The target was GrpE from Actinomycetota, the nucleotide exchange factor of the chaperone DnaK. The site covered by the starting design, a helical minibinder of 68 residues, was a largely nonpolar helical surface with an aspartate at one edge. All structures and outcomes here came from computational prediction, and no binding was measured.

Target sequence: MSPDSSKEELQAEADETEVVSSETETPADSPIEDEKDELSQLISERDSYLDDLQRVTAEFSNFRKQSAKRSAEVGARSQAELIEKLLPVLDACDLAIEHGANDVAPIREALITAFEPSGLQVLDPLDSVFDPTCHEAVLHEASEENQGSNEQIVIEVLRRGYIWSDHVLRPAMVKVRG

Starting binder: GEDELEEIAEKILKKILKQIKKMAKRGNKKGAAYLIKLAYMIVLAITGDKKKAKRVEKKYKKIAKKLQ

Backbone model:
């Protein structure tokens, strides 16, 4: 009888009970069946609680992972928003320096240097080849010579651009020739 | 995080104050006023704390006045 063999396997594992001799006393079918049913029900309830605990633990672990990921993503976005608020300050520095307020230059440099380790890069591409991924050409000057170059050259930087951690925050506004 | 931003702000403010004192001693009232406003804008942008930016602005105005 397969069911009784399975039950004996369970009893063999619970060797600590010298009540193993309960079989020796040839227990009455009715009382033993009632005890088996009650024990089986308690084991089933325990296993159900363990499964629930495992599921809740896994769900909590997943929730903690997602919360940490979300928190990191919010932090990175906040840094970009902070740097975007500094761009008007840097523009004000640039304007003042252009009008001869050279004492502003060390302040502008200190701002740039303070944020370079965190990922700030300045786009000031005068005399460089125009790069549409990070430059915005708002003025064009035709080349007077047909020298065969297909490249547009930045001949004036109207407003500096900025990169933050490999993302273009704002392109440089430029005048190009070509 | 926040401690790093405060440290950056303090470094930049020291440099701004040095230039404010320089302009005030030379009698450049407009230049000093411009740098004081720049200090306000920088503190506000870095810390997001308007009250702190106002305190720095008032402090630097007093310093510039005494050197003029």
């Amino acid at each position: 009888m397969s069911p009784d063999s399975s039950k004996e396997e369970l009893q063999a594992e619970a060797d600590e009970t010298e009540v193993v001799s309960s079989e020796t006393e040839t227990p009455a079918d009715s009382p033993i069946e009632d005890e088996k049913d009650e024990l089986s029900q308690l084991i089933s309830e325990r296993d159900s609680y363990l499964d629930d605990l495992q599921r809740v633990t896994a769900e909590f672990s997943n929730f903690r992972k997602q919360s940490a990921k979300r928190s990191a993503e919010v932090g990175a976005r906040s840094q970009a928003e902070l740097i975007e608020k500094l761009l008007p300050v840097l523009d004000a520095c640039d304007l003042a320096i252009e009008h001869g307020a050279n004492d502003v230059a060390p302040i502008r440099e200190a701002l740039i240097t303070a944020f370079e380790p965190s990922g700030l890069q300045v786009l000031d591409p005068l005399d460089s080849v125009f790069d549409p991924t990070c430059h915005e050409a708002v003025l064009h000057e035709a080349s007077e010579e047909n020298q065969g170059s297909n490249e547009q050259i930045v001949i004036e930087v109207l407003r500096r651009g900025y990169i933050w951690s490999d993302h273009v925050l704002r392109p440089a506004m430029v005048k190009v020739r070509g | 995080g926040e401690d790093e931003l405060e440290e950056i702000a303090e470094k930049i403010l020291k440099k701004i104050l040095k230039q404010i004192k320089k302009m005030a001693k030379r009698g450049n009232k407009k230049g000093a006023a411009y740098l004081i406003k720049l200090a306000y804008m920088i503190v506000l942008a870095i810390t997001g704390d308007k009250k702190k930016a106002k305190r720095v602005e008032k402090k630097y105005k007093k310093i510039a006045k005494k050197l003029q």

The first candidate, with glutamine in place of Glu2 in helix 1, was predicted to favor binding and became the best design so far. Neither residue made steady contact with the target. The pose shifted, but the contacts did not explain the gain.

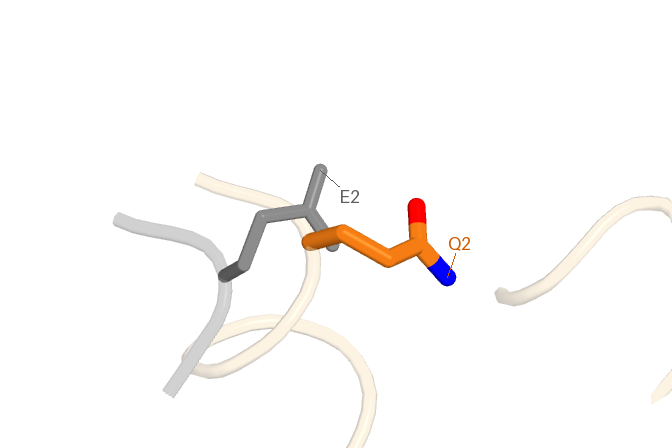
Glutamine in place of Glu2, with no target residue near enough to draw; close-ups show old side chains in gray, new ones in orange and target residues in blue. Here and below, any dashes link polar atoms that lie close in one sampled model; the discussion ignores those that don't recur across predictions.

Glutamine in place of Ala45 in helix 2 made the binder far worse at holding the target, according to the prediction, and was discarded. Both residues lay against target Lys85 and Leu86, but the binder moved, suggesting that a longer, polar side chain fitted poorly there.

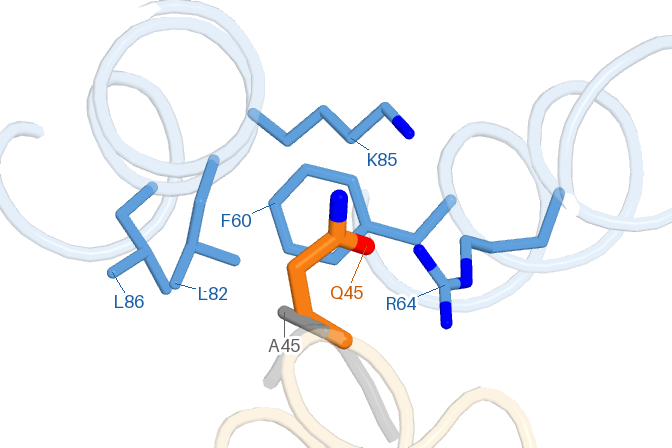
Glutamine in place of Ala45 near target Lys85 and Leu86, with the old binder overlaid on the new pose.

For the candidate with lysine in place of Ile16, phenylalanine in place of Leu38 and valine in place of Ile42, predicted binding strength shrank sharply, and none was kept. Ile16 in helix 1 had met target Ile107. In helix 2, Leu38 had grazed target Val89, Cys93 and Val104, while Ile42 had rested on Val89 and Leu111. The variant could not be placed reliably. Added charge or altered shape may have spoiled this nonpolar fit, but no single swap could be blamed.

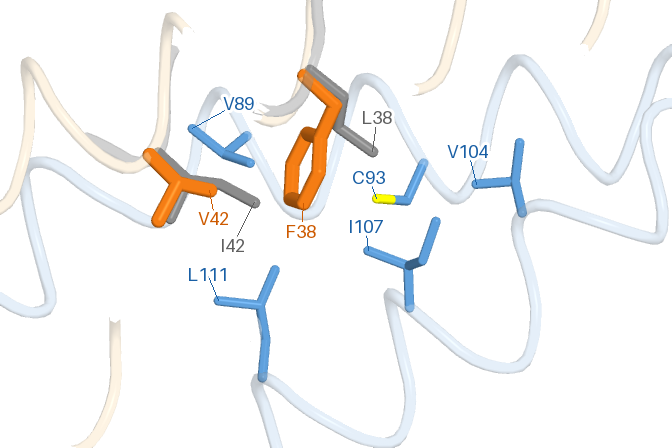
Phenylalanine in place of Leu38 and valine in place of Ile42, overlaid on the earlier pose near target Val89, Cys93 and Leu111.

With leucine in place of Glu6 and arginine in place of Lys59, computed affinity moved upward, and both were kept. Neither old residue had engaged the target steadily. In a shifted pose, Leu6 in helix 1 met target Phe60 and Arg64, while Arg59 in helix 3 formed a salt bridge with target Glu59 despite lying against the like-charged target Arg55. Binder Glu10 also reached target Thr57, Phe60 and Arg64, although binder Leu35 left target Ile107. Engaging this second patch plausibly helped.

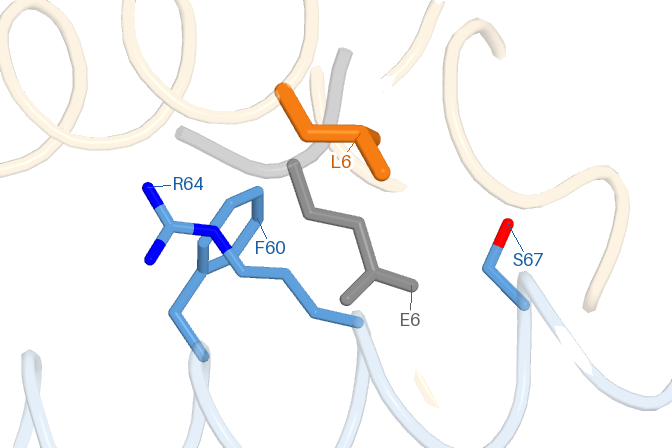
Leucine in place of Glu6 near target Phe60 and Arg64, with the old binder overlaid on the new pose.

With glutamine in place of Ile63 in helix 3, predicted binding stayed about level, so isoleucine remained. Its contact with target Asp52 vanished in the variant, suggesting that this pairing of nonpolar and charged groups contributed little.

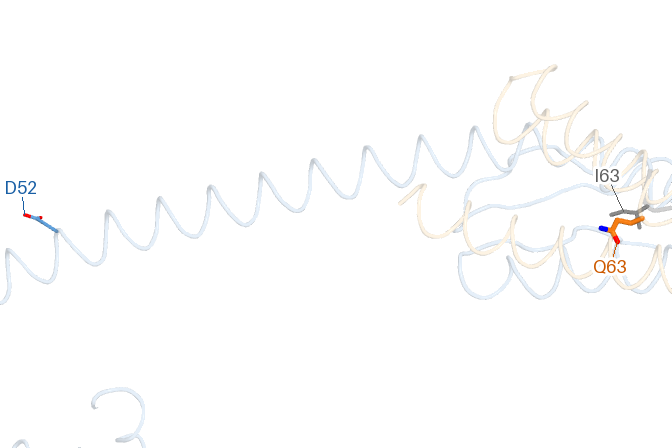
Glutamine in place of Ile63 near target Asp52.

Arginine in place of Lys66 in helix 3 had a roughly neutral influence on modelled binding and was not adopted. Lysine had only brushed target Ser48 and Asp52, whereas arginine made a hydrogen bond to the first and a salt bridge to the second. Losses elsewhere, including the bridge from binder Arg55 to target Glu59, may have offset these.

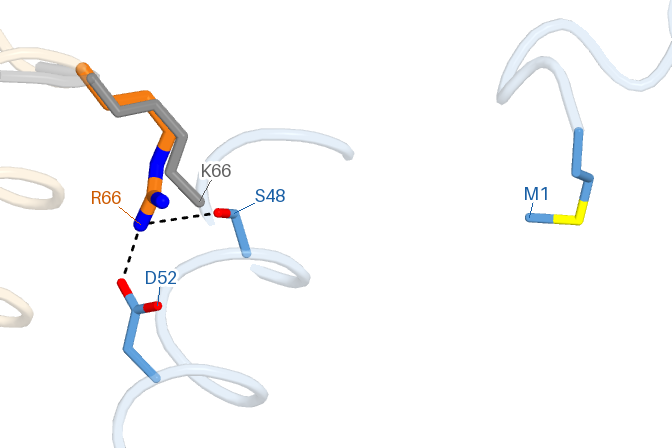
Arginine in place of Lys66 near target Ser48 and Asp52.

According to the prediction, alanine in place of Met23 in helix 1 made the binder better at holding the target, and it was carried forward. Methionine had pressed against target Asp103, which alanine scarcely reached. Binder Gln19 gained a hydrogen bond to that aspartate's backbone and contact with target Ile107, though two hydrogen bonds to target Thr57 disappeared. Removing bulk perhaps let neighboring residues settle around the aspartate.

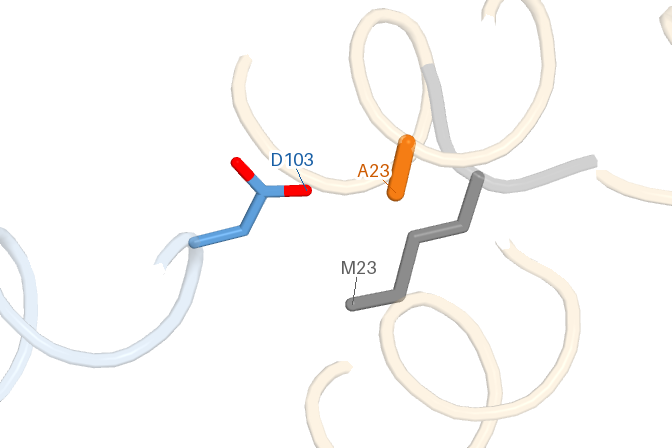
Alanine in place of Met23 near target Asp103.

For the candidate with arginine in place of Glu7 in helix 1, predicted binding strength persisted largely unchanged, and glutamate stayed. A salt bridge with target Arg64 became a contact between like charges, so that bridge was apparently dispensable.

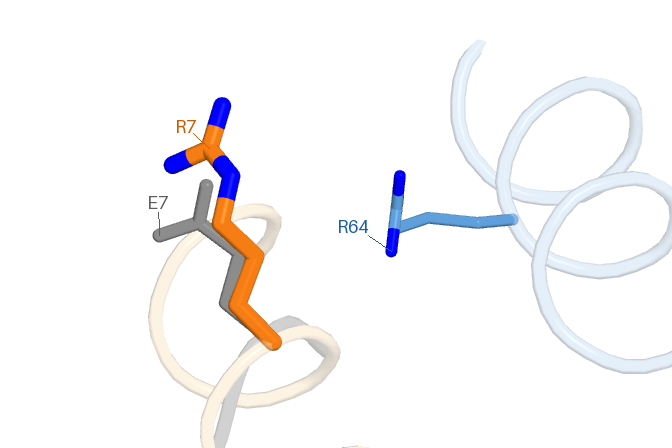
Arginine in place of Glu7 near target Arg64.

With lysine in place of Glu10, leucine in place of Lys14 and glycine in place of Leu17, all in helix 1, computed affinity hardly moved, and the swaps were dropped. Position 10 traded target Phe60 and Arg64 for Thr57, position 14 lost target Leu53, and glycine gave up most of leucine's packing. New contacts from the other helices to target Phe60 and Val56 may have compensated.

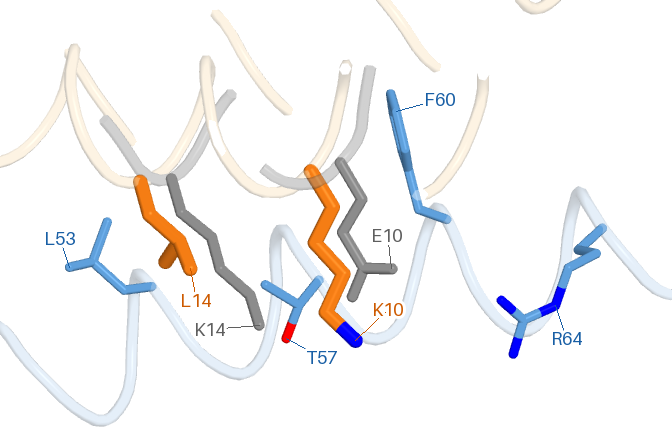
Lysine in place of Glu10 and leucine in place of Lys14 near target Leu53, Thr57, Phe60 and Arg64.

With tyrosine in place of Glu7, serine in place of Lys14 and asparagine in place of Arg59, predicted binding stayed about level, and the best design so far stood. Salt bridges to target Arg64 and Glu59 faded to glancing contacts, as did packing against target Leu53 and Thr57. Relief of repulsion from target Arg55 possibly balanced this.

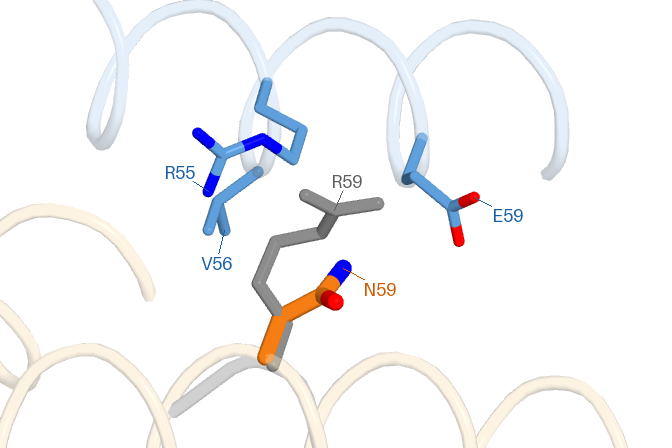
Asparagine in place of Arg59 near target Arg55, Val56 and Glu59.

Glutamine in place of Leu17, phenylalanine in place of Tyr60 and asparagine in place of Leu67 together had little influence on modelled binding and were set aside. Position 17 lost target Asp52, Leu53 and Val56. In helix 3, position 60 lost target Val56, and position 67 had no steady partner either way. This end of the second patch seemed tolerant.

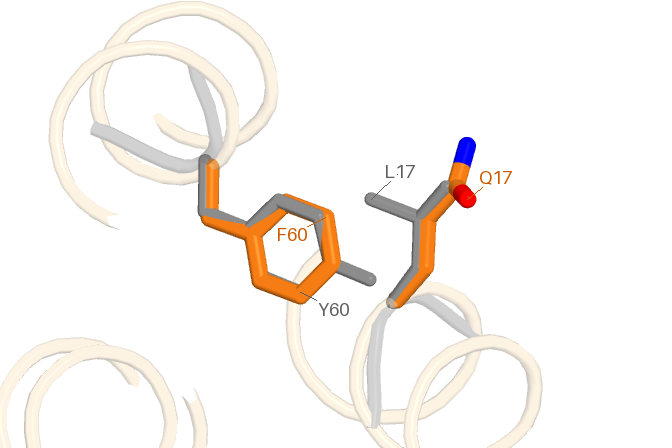
Glutamine in place of Leu17 and phenylalanine in place of Tyr60, with the old binder overlaid on the new pose and no target residue near enough to draw.

Threonine in place of Gly31, isoleucine in place of Leu38 and tryptophan in place of Ile46, all in helix 2, were predicted to make the binder better at holding the target, and all were kept. Thr31 rested on target Ala101 and Asp103, where glycine had only skimmed Ala101. Ile38 retained leucine's contacts with target Ala92, Cys93 and Val104. Ile46 had just reached target Leu86, whereas the broad tryptophan ring covered Leu82, Leu86, Leu111 and Phe115. Fuller packing probably helped, though no swap was tested alone.

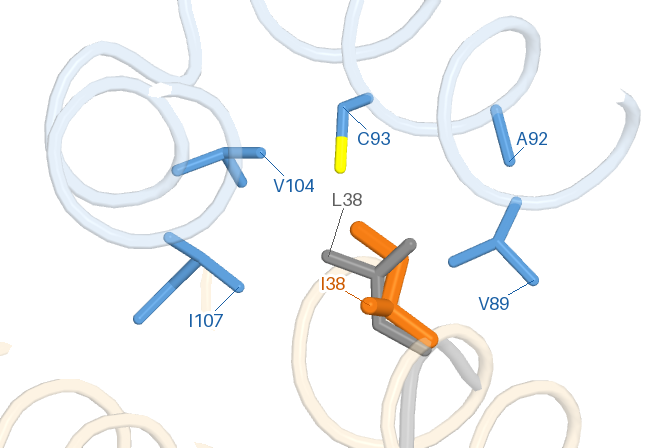
Isoleucine in place of Leu38 near target Ala92, Cys93 and Val104.

For the candidate with glutamate in place of Leu17, expected binding strength remained much the same, and leucine stayed. Contacts with target Asp52 and Leu53 disappeared, as did the salt bridge from binder Lys21 to Asp52, again suggesting that this region mattered little.

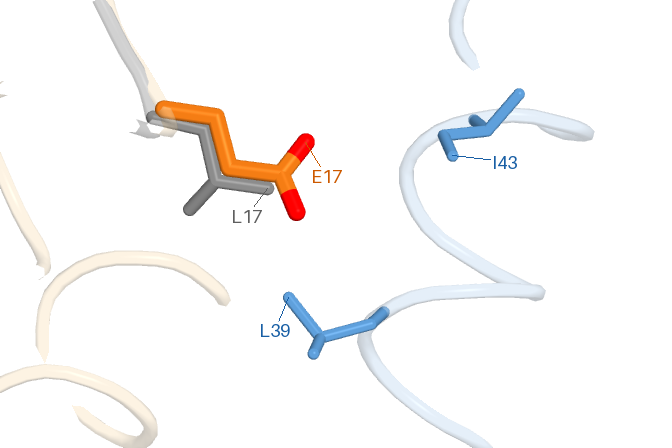
Glutamate in place of Leu17 with target Leu39 and Ile43, the old binder overlaid on the new pose.

With aspartate in place of Leu6 and leucine in place of Lys52, computed affinity scarcely moved, and neither was adopted. Position 6 lost target Phe63 but still met target Arg64, whose charge could suit an aspartate. Position 52 in helix 3 touched Phe63 with either side chain.

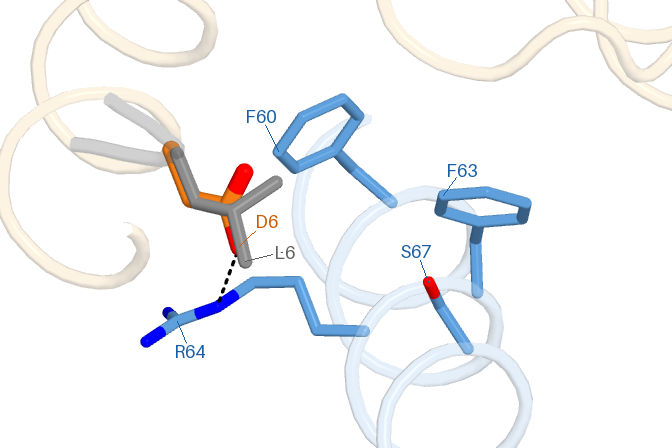
Aspartate in place of Leu6 near target Phe60, Phe63 and Arg64.

With leucine in place of Ile8, glutamine in place of Arg26 and glutamate in place of Met41, predicted binding fell, and the swaps were rejected. In helix 1, Leu8 kept target Ala114 and added Phe115, but the salt bridge from position 26 to target Asp103 was lost, along with binder Gln19's hydrogen bond. In helix 2, methionine had covered target Pro88, Val89 and Ala92, while glutamate merely grazed Val89. Either the looser hold on Asp103 or a charge facing nonpolar residues could have been responsible.

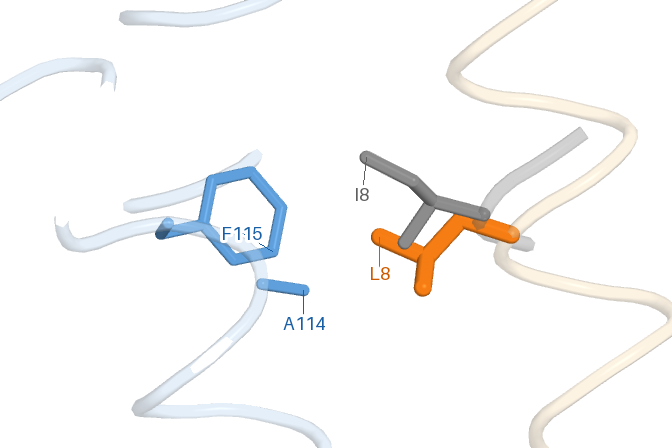
Leucine in place of Ile8 near target Ala114 and Phe115.

The best design overall carried Gln2, Leu6, Ala23, Thr31, Ile38, Trp46 and Arg59. It was predicted to bind far better than the starting design, with a confidently modelled interface.

Final binder: GQDELLEIAEKILKKILKQIKKAAKRGNKKTAAYLIKIAYMIVLAWTGDKKKAKRVEKRYKKIAKKLQ

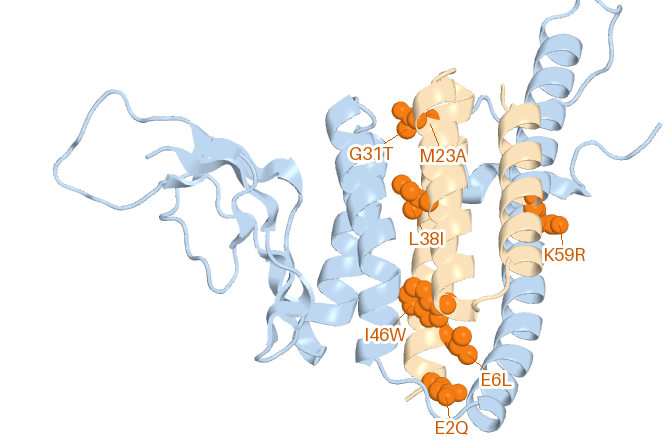
The final complex, with the target in pale blue, the binder in pale orange and side chains that differ from the start as orange spheres.

The predictions favored a binder that covered the target's nonpolar surface from Leu82 to Phe115 with hydrophobic side chains: Ile12 and Ile16 from helix 1, and Ile38, Met41, Ile42 and a large Trp46 from helix 2, beside a small Ala45. Around target Asp103, they favored a small residue at binder position 23, in a design that also offered Thr31, a hydrogen bond from Gln19 and positive charges at Lys22 and Arg26. Among these positions, only 23 and 45 were tested singly. Reaching the second patch, around target Phe60 and Arg64, accompanied a predicted gain, but binder positions 6, 7, 10, 14, 17 and 59 accepted quite different side chains. The predictions disfavored glutamine at position 45, and combinations that put charge at position 16 or 41 while also reshaping the nonpolar contacts or removing a salt bridge to target Asp103.